# Substitutions in a minibinder against an NAD(+) synthetase

The surface covered by the binder was largely helical, with adjoining loops that offered exposed backbone groups and hydrophobic side chains. It belonged to the NH(3)-dependent NAD(+) synthetase of Campylobacter fetus. The structures and binding effects described here all came from computation, not measurement.

Target sequence: MKDFKFLENKLLCFLDKYLKQSGASGFSIGVSGGLDSAIVATLCSKVAKTHALLMPTNSSNNLNLEDGLILCEKLDLEYEVINIEPIVQSFISVLDVTDKLRKANIIARVRMILLYDNSAKLGTLVAGTSNKSERLLGYGTIYGDTACALNPIGDIYKSDLFLFAKYLEIDENIINKAPSADLWEGQKDEDEIGFAYSSVDAVLKEFEKNDQRENLYAIFNKNLVDSVLDRVEKNSFKLNPVPIANIS

Starting binder, 91 residues: DRSFDDLDTDEFSDEKREFFERFRGLADKYNRKAREKGLREISDKAKFFLFEYTFDSEMTDKEIALLLPGLFLDQEEIDDFLEDDDFFDVQ

Computed backbone of the complex, before any changes:
């Protein structure tokens, strides 16, 4: 069992440290109605003034928006709902986009633009909401939902966030919801990965202890191991800053 | 070279010791059914890891029962393993 009181204090100290170092007035965060943003919004609100943007499209699940609004009211956040469909459609029309993944990346980057405009207007830090499982798997849009000034949960596996959310007293509706990036109607992360996060994180956690793929075959099904680790390897570049040629 | 079934639980909390006995029961039930079907069993090494992983995740018996086939078996094997629907009859 993880010590969630210690974890909470550590994350609050992290948020406070970088807030003070930057001189920012508080935090800006995208609230999706999902677990990760609920956790980050809760933590940010305990440290400083926190501003939430809820940015649905026409294909967004209304229950996610409702859960996000309930969260914002519970935390007494300043928040704004911005239906981004007209903006997304302008990009789709100009660029003649028909590909589902390209549309999803555009949605993520439109949301990033709105968050950073909010940050500039209010003098806030954009708080990231990507967890360790998503980061290792490369599940995110570069310069979209992965863009942030800081990320308090980026070293926490998805499977551990469910327990942490219970500790933080986040609503059961959010905790029990299937993980989703809400990129199209009916989108669920586990359908795209092909495995439950509990299985994925088992592999990831054991790989962290033993970085030999062969040792994992002795513990887990080979197809599961290969699916997870191949994805980690393919997307590892997303975890690094932009490479800069060293001319020294 | 210690067997998972002989793990020294003296330092466990009451909660962890109770969980250990439940996990051991589920792992034994899985291995009995896997043996009957000629499928991969959970090794002691995997039991040590999975006990800690499932305890730290605070998994229910039902969640553990759903996890175990997915970790060790291919989809076709999972379908075979679940055919009788008796593994998920946990208390």
């Amino acid at each position: 069992m993880k010590d969630f009181k210690f974890l909470e204090n550590k994350l609050l100290c992290f948020l406070d440290k970088y807030l003070k170092q930057s001189g920012a007035s508080g935090f800006s965060i995208g609230v999706s109605g999902g677990l990760d943003s609920a956790i980050v919004a809760t933590l940010c609100s305990k440290v400083a003034k926190t501003h939430a943007l809820l940015m649905p499209t026409n294909s967004s699940n209304n229950l996610n928006l409702e859960d996000g609004l309930i969260l914002c009211e519970k935390l007494d956040l300043e928040y704004e709902v911005i239906n981004i469909e007209p903006i997304v459609q302008s990009f789709i029309s100009v660029l003649d986009v028909t590909d589902k993944l390209r549309k999803a990346n555009i949605i993520a980057r439109v949301r990033m633009i709105l968050l950073y405009d909010n940050s500039a207007k209010l003098g806030t830090l954009v708080a990231g909401t990507s967890n360790k499982s998503e980061r290792l798997l490369g599940y995110g849009t570069i310069y979209g939902d992965t863009a942030c000034a800081l990320n308090p949960i980026g070293d926490i596996y998805k499977s551990d966030l469910f327990l942490f959310a219970k500790y933080l007293e986040i609503d059961e509706n959010i905790i029990n919801k299937a993980p989703s990036a809400d990129l199209w109607e009916g989108q669920k992360d586990e359908d795209e990965i092909g495995f439950a996060y509990s299985s994925v994180d088992a592999v990831l956690k054991e790989f962290e202890k033993n970085d030999q793929r062969e040792n994992l075959y002795a513990i887990f099904n080979k197809n599961l191991v290969d699916s997870v680790l191949d994805r980690v390897e393919k997307n590892s570049f997303k975890l690094n800053p932009v490479p800069i040629a060293n001319i020294s | 070279d210690r067997s998972f079934d002989d793990l020294d639980t003296d330092e466990f909390s009451d909660e962890k010791r109770e969980f250990f006995e439940r996990f051991r029961g589920l792992a034994d039930k899985y291995n009995r059914k896997a043996r009957e079907k000629g499928l991969r069993e959970i090794s002691d090494k995997a039991k040590f890891f999975l006990f800690e992983y499932t305890f730290d995740s605070e998994m229910t018996d039902k969640e553990i029962a759903l996890l175990l086939p997915g970790l060790f078996l291919d989809q076709e094997e999972i379908d075979d393993f679940l055919e009788d629907d008796d593994f998920f009859d946990v208390q």

The binder's second helix laid Phe49 and Tyr53 across the target helix bearing Ala202, while its third brought Leu67 and Leu71 against target Ser199. In the binder's loops, Arg40 hydrogen-bonded to the target backbone, and Asp74 to target Asn221 and Asn223. Each trial made paired substitutions in the best design so far and was compared with it.

## Ala46 to Val and Tyr53 to Phe

With Val46 and Phe53 introduced, predicted affinity fell sharply. Ala46 had rested on target Ile219, and Tyr53 had hydrogen-bonded to the backbone of target Ser198. The variant could not be placed reliably, so crowding by valine and loss of the tyrosine hydroxyl remained only possible causes.

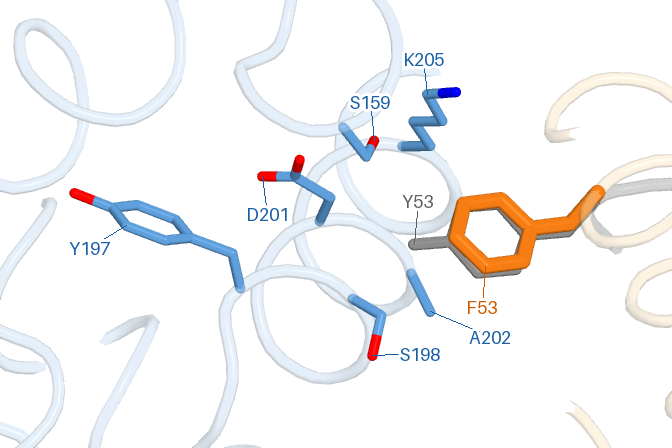
Tyr53 to Phe near target Ser198, Asp201, Ala202 and Lys205, with the old side chain gray, the new orange and target residues blue. The close-ups each come from a single predicted structure, whose polar contacts are dashed; the text goes by what most predictions agree on, which may be fewer bonds.

## Phe49 to Trp and Ser57 to Arg

Modelling Trp49 with Arg57 suggested much poorer binding. Phe49 had lain against target Ala202, Glu206 and Phe220, whereas Ser57 had only grazed target Leu163. Either larger side chain may have fitted badly, but no dependable complex emerged.

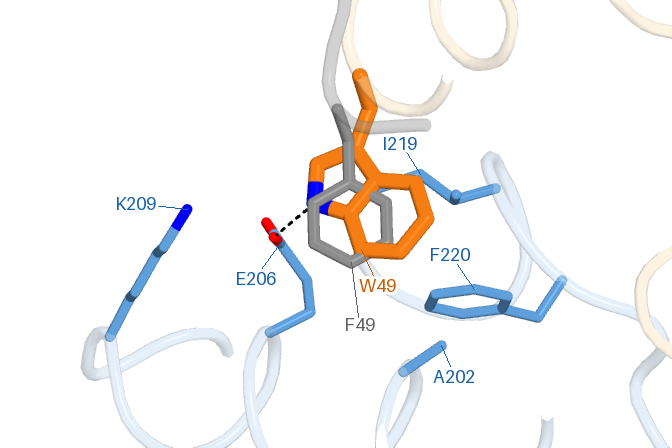
Phe49 to Trp beside target Ala202, Glu206 and Phe220.

## Arg40 to Met and Ala46 to Ile

Met40 and Ile46 together weakened the predicted interaction. Methionine could not reproduce arginine's hydrogen bonds to the backbone of target Tyr217, Ala218 and Phe220, and isoleucine added bulk where alanine had met Ile219. The variant's placement was uncertain.

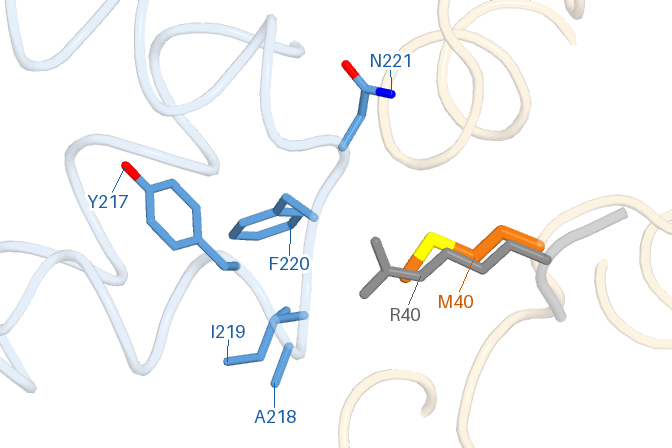
Arg40 to Met beside target Tyr217, Ala218 and Phe220.

## Leu67 to Tyr and Leu71 to Phe

In the presence of Tyr67 and Phe71, modelled binding appeared diminished. The leucines had covered target Ser198, Ser199 and Phe220. Rigid rings perhaps suited this patch less well, although the model gave no trustworthy arrangement to inspect.

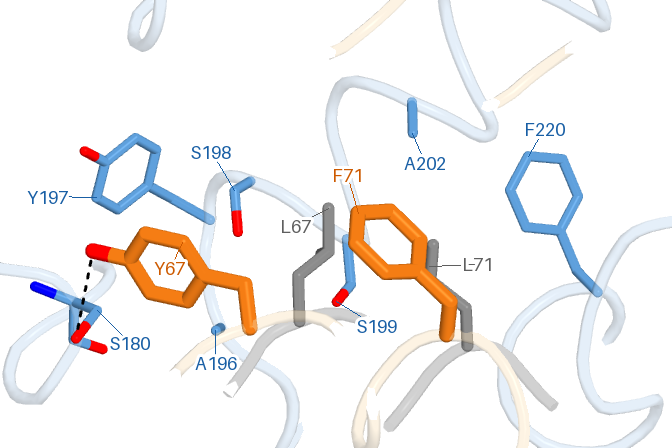
Leu67 to Tyr and Leu71 to Phe near target Ser198, Ser199 and Phe220.

## Arg32 to Glu and Ser57 to Leu

Built into the starting design, Glu32 and Leu57 greatly tightened predicted binding. Where serine had scarcely reached the target, leucine settled against its Ser159 and Asp160, plausibly burying more surface. Position 32, in the first helix, made no lasting contact with either side chain, though an indirect contribution could not be excluded. Both substitutions were carried forward.

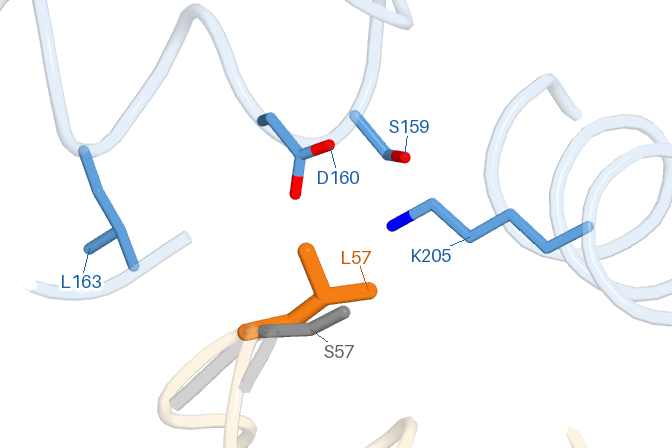
Ser57 to Leu beside target Ser159, Asp160 and Leu163.

## Leu71 to Ser and Phe72 to Trp

Predicted binding under Ser71 and Trp72 was severely impaired. Leu71 had contacted target Ser199 and Phe220, and Phe72 had met target Ile219. Serine offered little hydrophobic surface and tryptophan demanded more room, but without a reliable complex these explanations stayed tentative.

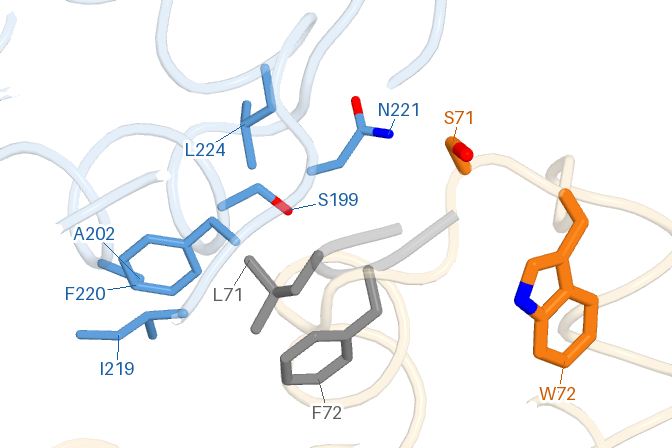
Leu71 to Ser and Phe72 to Trp, overlaid on the earlier design's pose, near target Ser199, Ile219 and Phe220.

## Tyr53 to Trp and Leu57 to Ser

With Trp53 introduced and Ser57 restored, computed affinity dropped steeply. Tyr53 had hydrogen-bonded to the backbone of target Ser198 and Ala202 while lying against Asp201 and Lys205. The pair removed its hydroxyl along with the leucine covering target Ser159 and Asp160, and left the binder's position unresolved.

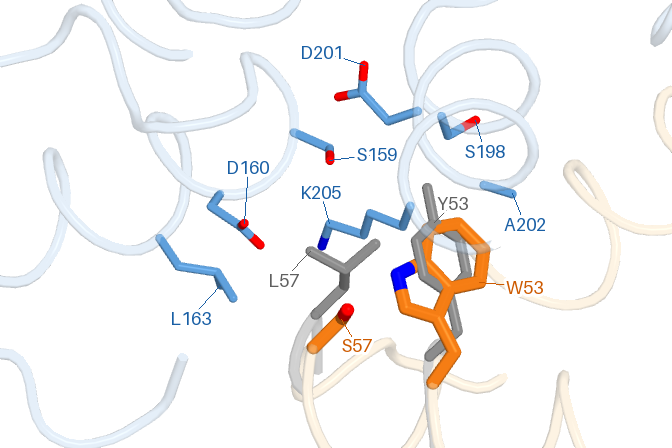
Tyr53 to Trp and Leu57 to Ser near target Ser159, Asp160, Ser198 and Ala202.

## Phe49 to Lys and Asp56 to Phe

Predictions for Lys49 with Phe56 pointed to far poorer binding. Lysine formed a salt bridge with target Glu206 and touched Ile219, but gave up the ring's contacts with Ala202, Lys209 and Phe220. Phe56 leaned on target Met1 and Lys2, which aspartate had only brushed. These gains apparently did not repay the lost aromatic packing.

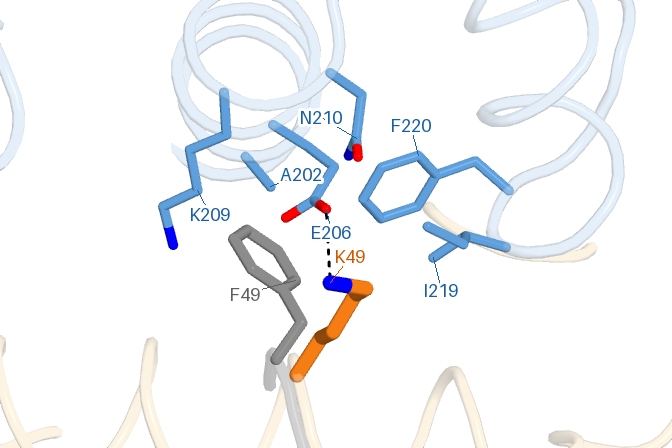
Phe49 to Lys beside target Ala202, Glu206, Ile219 and Phe220.

## Arg35 to Glu and Phe72 to Leu

Glu35 and Leu72 together strengthened the predicted interaction. Position 35, in the first helix, had no steady contact before or after. Leu72 only skimmed target Ile219 and Asn221, whereas phenylalanine had pressed on Ile219, and the binder's Leu71 now reached target Ala202. The smaller residue may have let the third helix settle, but the contacts did not clearly explain the gain. Both substitutions were retained.

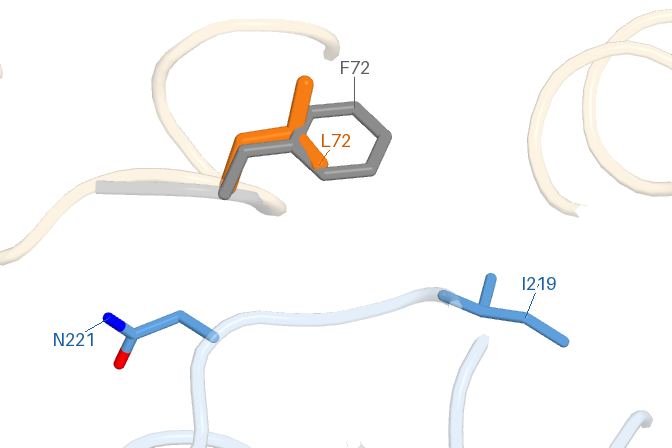
Phe72 to Leu beside target Ile219 and Asn221.

## Arg40 to Tyr and Phe55 to Asp

In the presence of Tyr40 and Asp55, predicted binding appeared reduced. Tyrosine made only glancing contact with target Tyr217 and Ala218, losing arginine's hydrogen bonds to the backbone. Asp55 relinquished the packing and backbone hydrogen bond that Phe55 had made with target Lys2, and the binder's Leu71 left target Ala202. Any of these losses could have contributed.

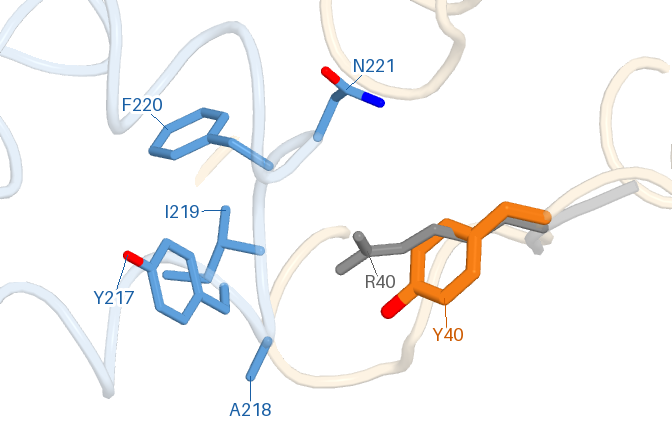
Arg40 to Tyr beside target Tyr217, Ala218 and Phe220.

## Phe49 to Tyr and Leu71 to Val

Engineered into the best design so far, Tyr49 and Val71 tightened predicted binding. Tyrosine kept the ring's contacts with target Ala202, Glu206 and Phe220 and added a hydrogen bond to the Ala202 backbone. Valine exchanged target Ala202 for Leu224 while preserving contact with Ser199 and Phe220 and the main-chain hydrogen bond to Asn221. Either modest change could have refined the fit, and both were kept.

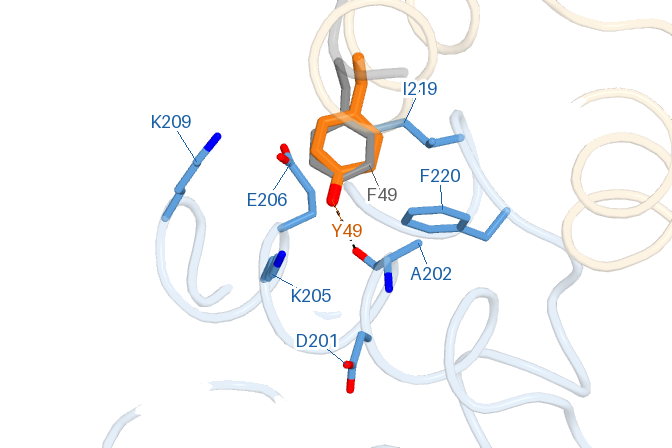
Phe49 to Tyr beside target Ala202, Glu206 and Phe220.

## Tyr49 to Met and Leu57 to Tyr

Modelled binding under Met49 and Tyr57 was impaired. Methionine maintained the packing and reached target Ile219, but lacked the hydrogen bond to Ala202. Tyr57 kept leucine's contacts and hydrogen-bonded to target Asp160 and Lys205, while the binder's Glu58 lost target Leu163. Exposed hydrogen bonds compete with water, which may explain why the new ones did not compensate.

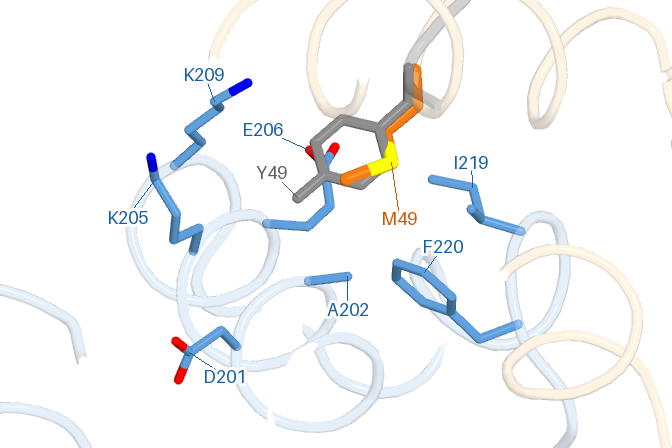
Tyr49 to Met beside target Ala202, Glu206, Ile219 and Phe220.

## Leu57 to Phe and Val71 to Leu

With Phe57 introduced and Leu71 restored, predicted affinity fell heavily. Phenylalanine lay on target Leu163 instead of Ser159 and Asp160, and Leu71 lacked valine's contact with target Leu224. The binder's Glu63 gained target Trp184, but its Lys45, Tyr49 and Tyr53 stopped packing against Ile219, Ala202 and Asp201, respectively, suggesting that the second helix had shifted.

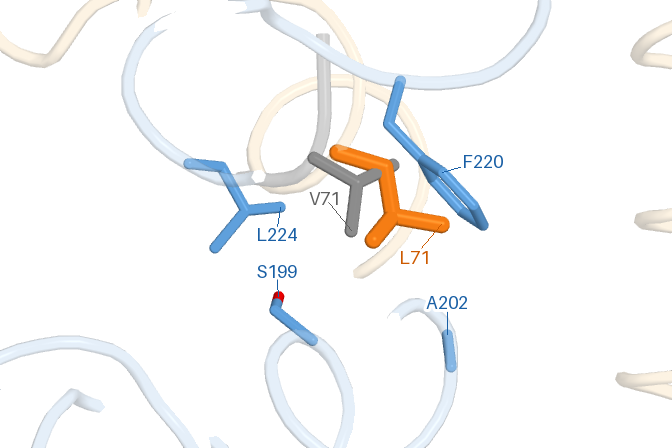
Val71 to Leu beside target Ser199, Phe220 and Leu224.

## Leu57 to Val and Glu63 to Ile

Modelling Val57 with Ile63 indicated much weaker binding. The shorter valine retained target Ser159 but lost Asp160. In the third helix, Ile63 replaced a glutamate with no steady contact and, along with Leu66, met target Trp184. That new hydrophobic contact seemingly could not offset the other changes.

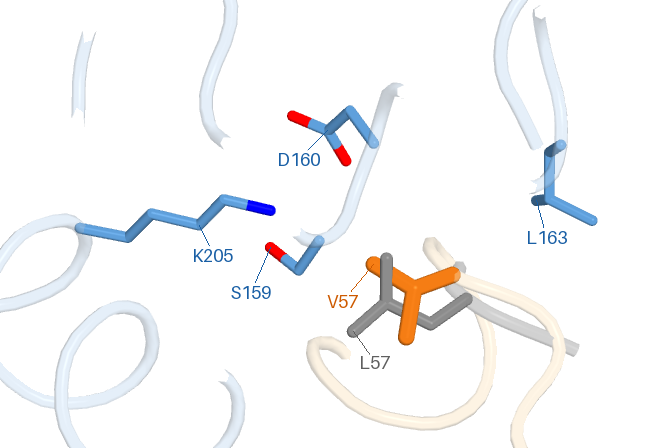
Leu57 to Val beside target Ser159 and Asp160.

## Leu57 to Glu and Leu67 to Gln

Glu57 and Gln67 together greatly weakened the predicted interaction. Glutamate gained a salt bridge to target Lys205 and a backbone hydrogen bond with Lys2, but replaced leucine's packing with a negative charge near Asp160. Gln67 traded packing on target Ser198 for a hydrogen bond to its backbone. Among other rearrangements, the binder's Ser43 lost its hydrogen bond to target Ala218, and Tyr49 bonded to Glu206 but no longer lay against Ala202. Repulsion and lost packing were both plausible causes.

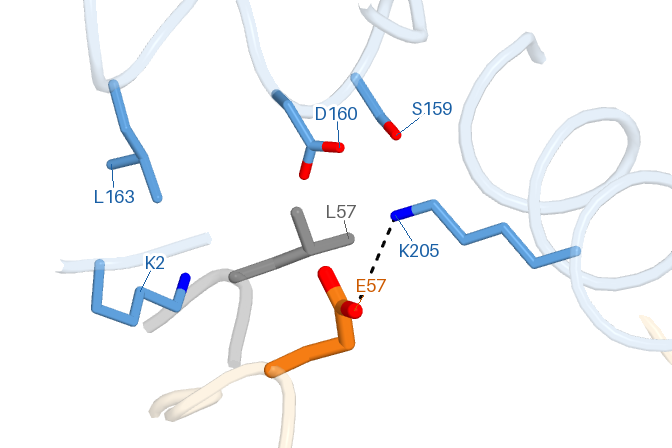
Leu57 to Glu beside target Lys2, Asp160 and Lys205.

## What the target wanted from a binder

The best design overall combined Glu32, Glu35, Tyr49, Leu57, Val71 and Leu72. It was modelled with a confident interface and predicted to bind far better than the start.

Final sequence: DRSFDDLDTDEFSDEKREFFERFRGLADKYNEKAEEKGLREISDKAKFYLFEYTFDLEMTDKEIALLLPGVLLDQEEIDDFLEDDDFFDVQ

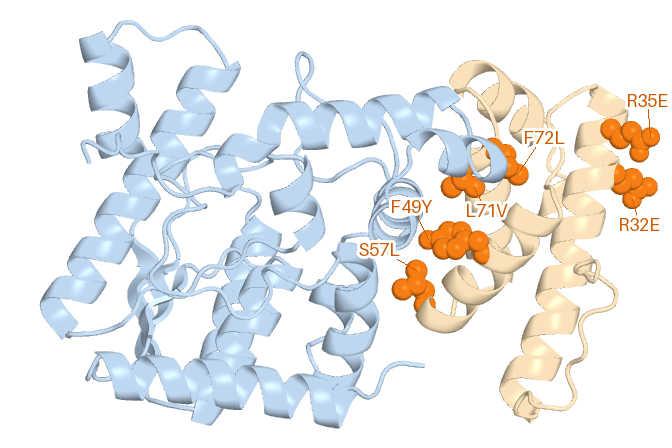
The final complex, with the target pale blue, the binder pale orange and side chains differing from the start as orange spheres.

Because substitutions came in pairs, individual preferences remained inferences. The predictions favored tyrosines at binder positions 49 and 53, combining ring packing around target Ala202 with hydrogen bonds to the backbone. They favored Arg40 as a donor to the backbone of target Tyr217, Ala218 and Phe220, and a small Ala46 against Ile219. Binder Asp74, which bonded to target Asn221 and Asn223, was never varied.

Elsewhere they favored moderately sized aliphatic side chains: Leu57 over target Ser159 and Asp160, Leu67 on Ser198, and Val71 among Ser199, Phe220 and Leu224, with Leu72 alongside. Every pair that removed Leu57 was predicted to bind worse, whether its replacement was smaller, aromatic or acidic. The predictions also argued against extra bulk at positions 46, 67 and 71, tryptophan at 49, 53 or 72, and trading established packing for salt bridges or exposed hydrogen bonds.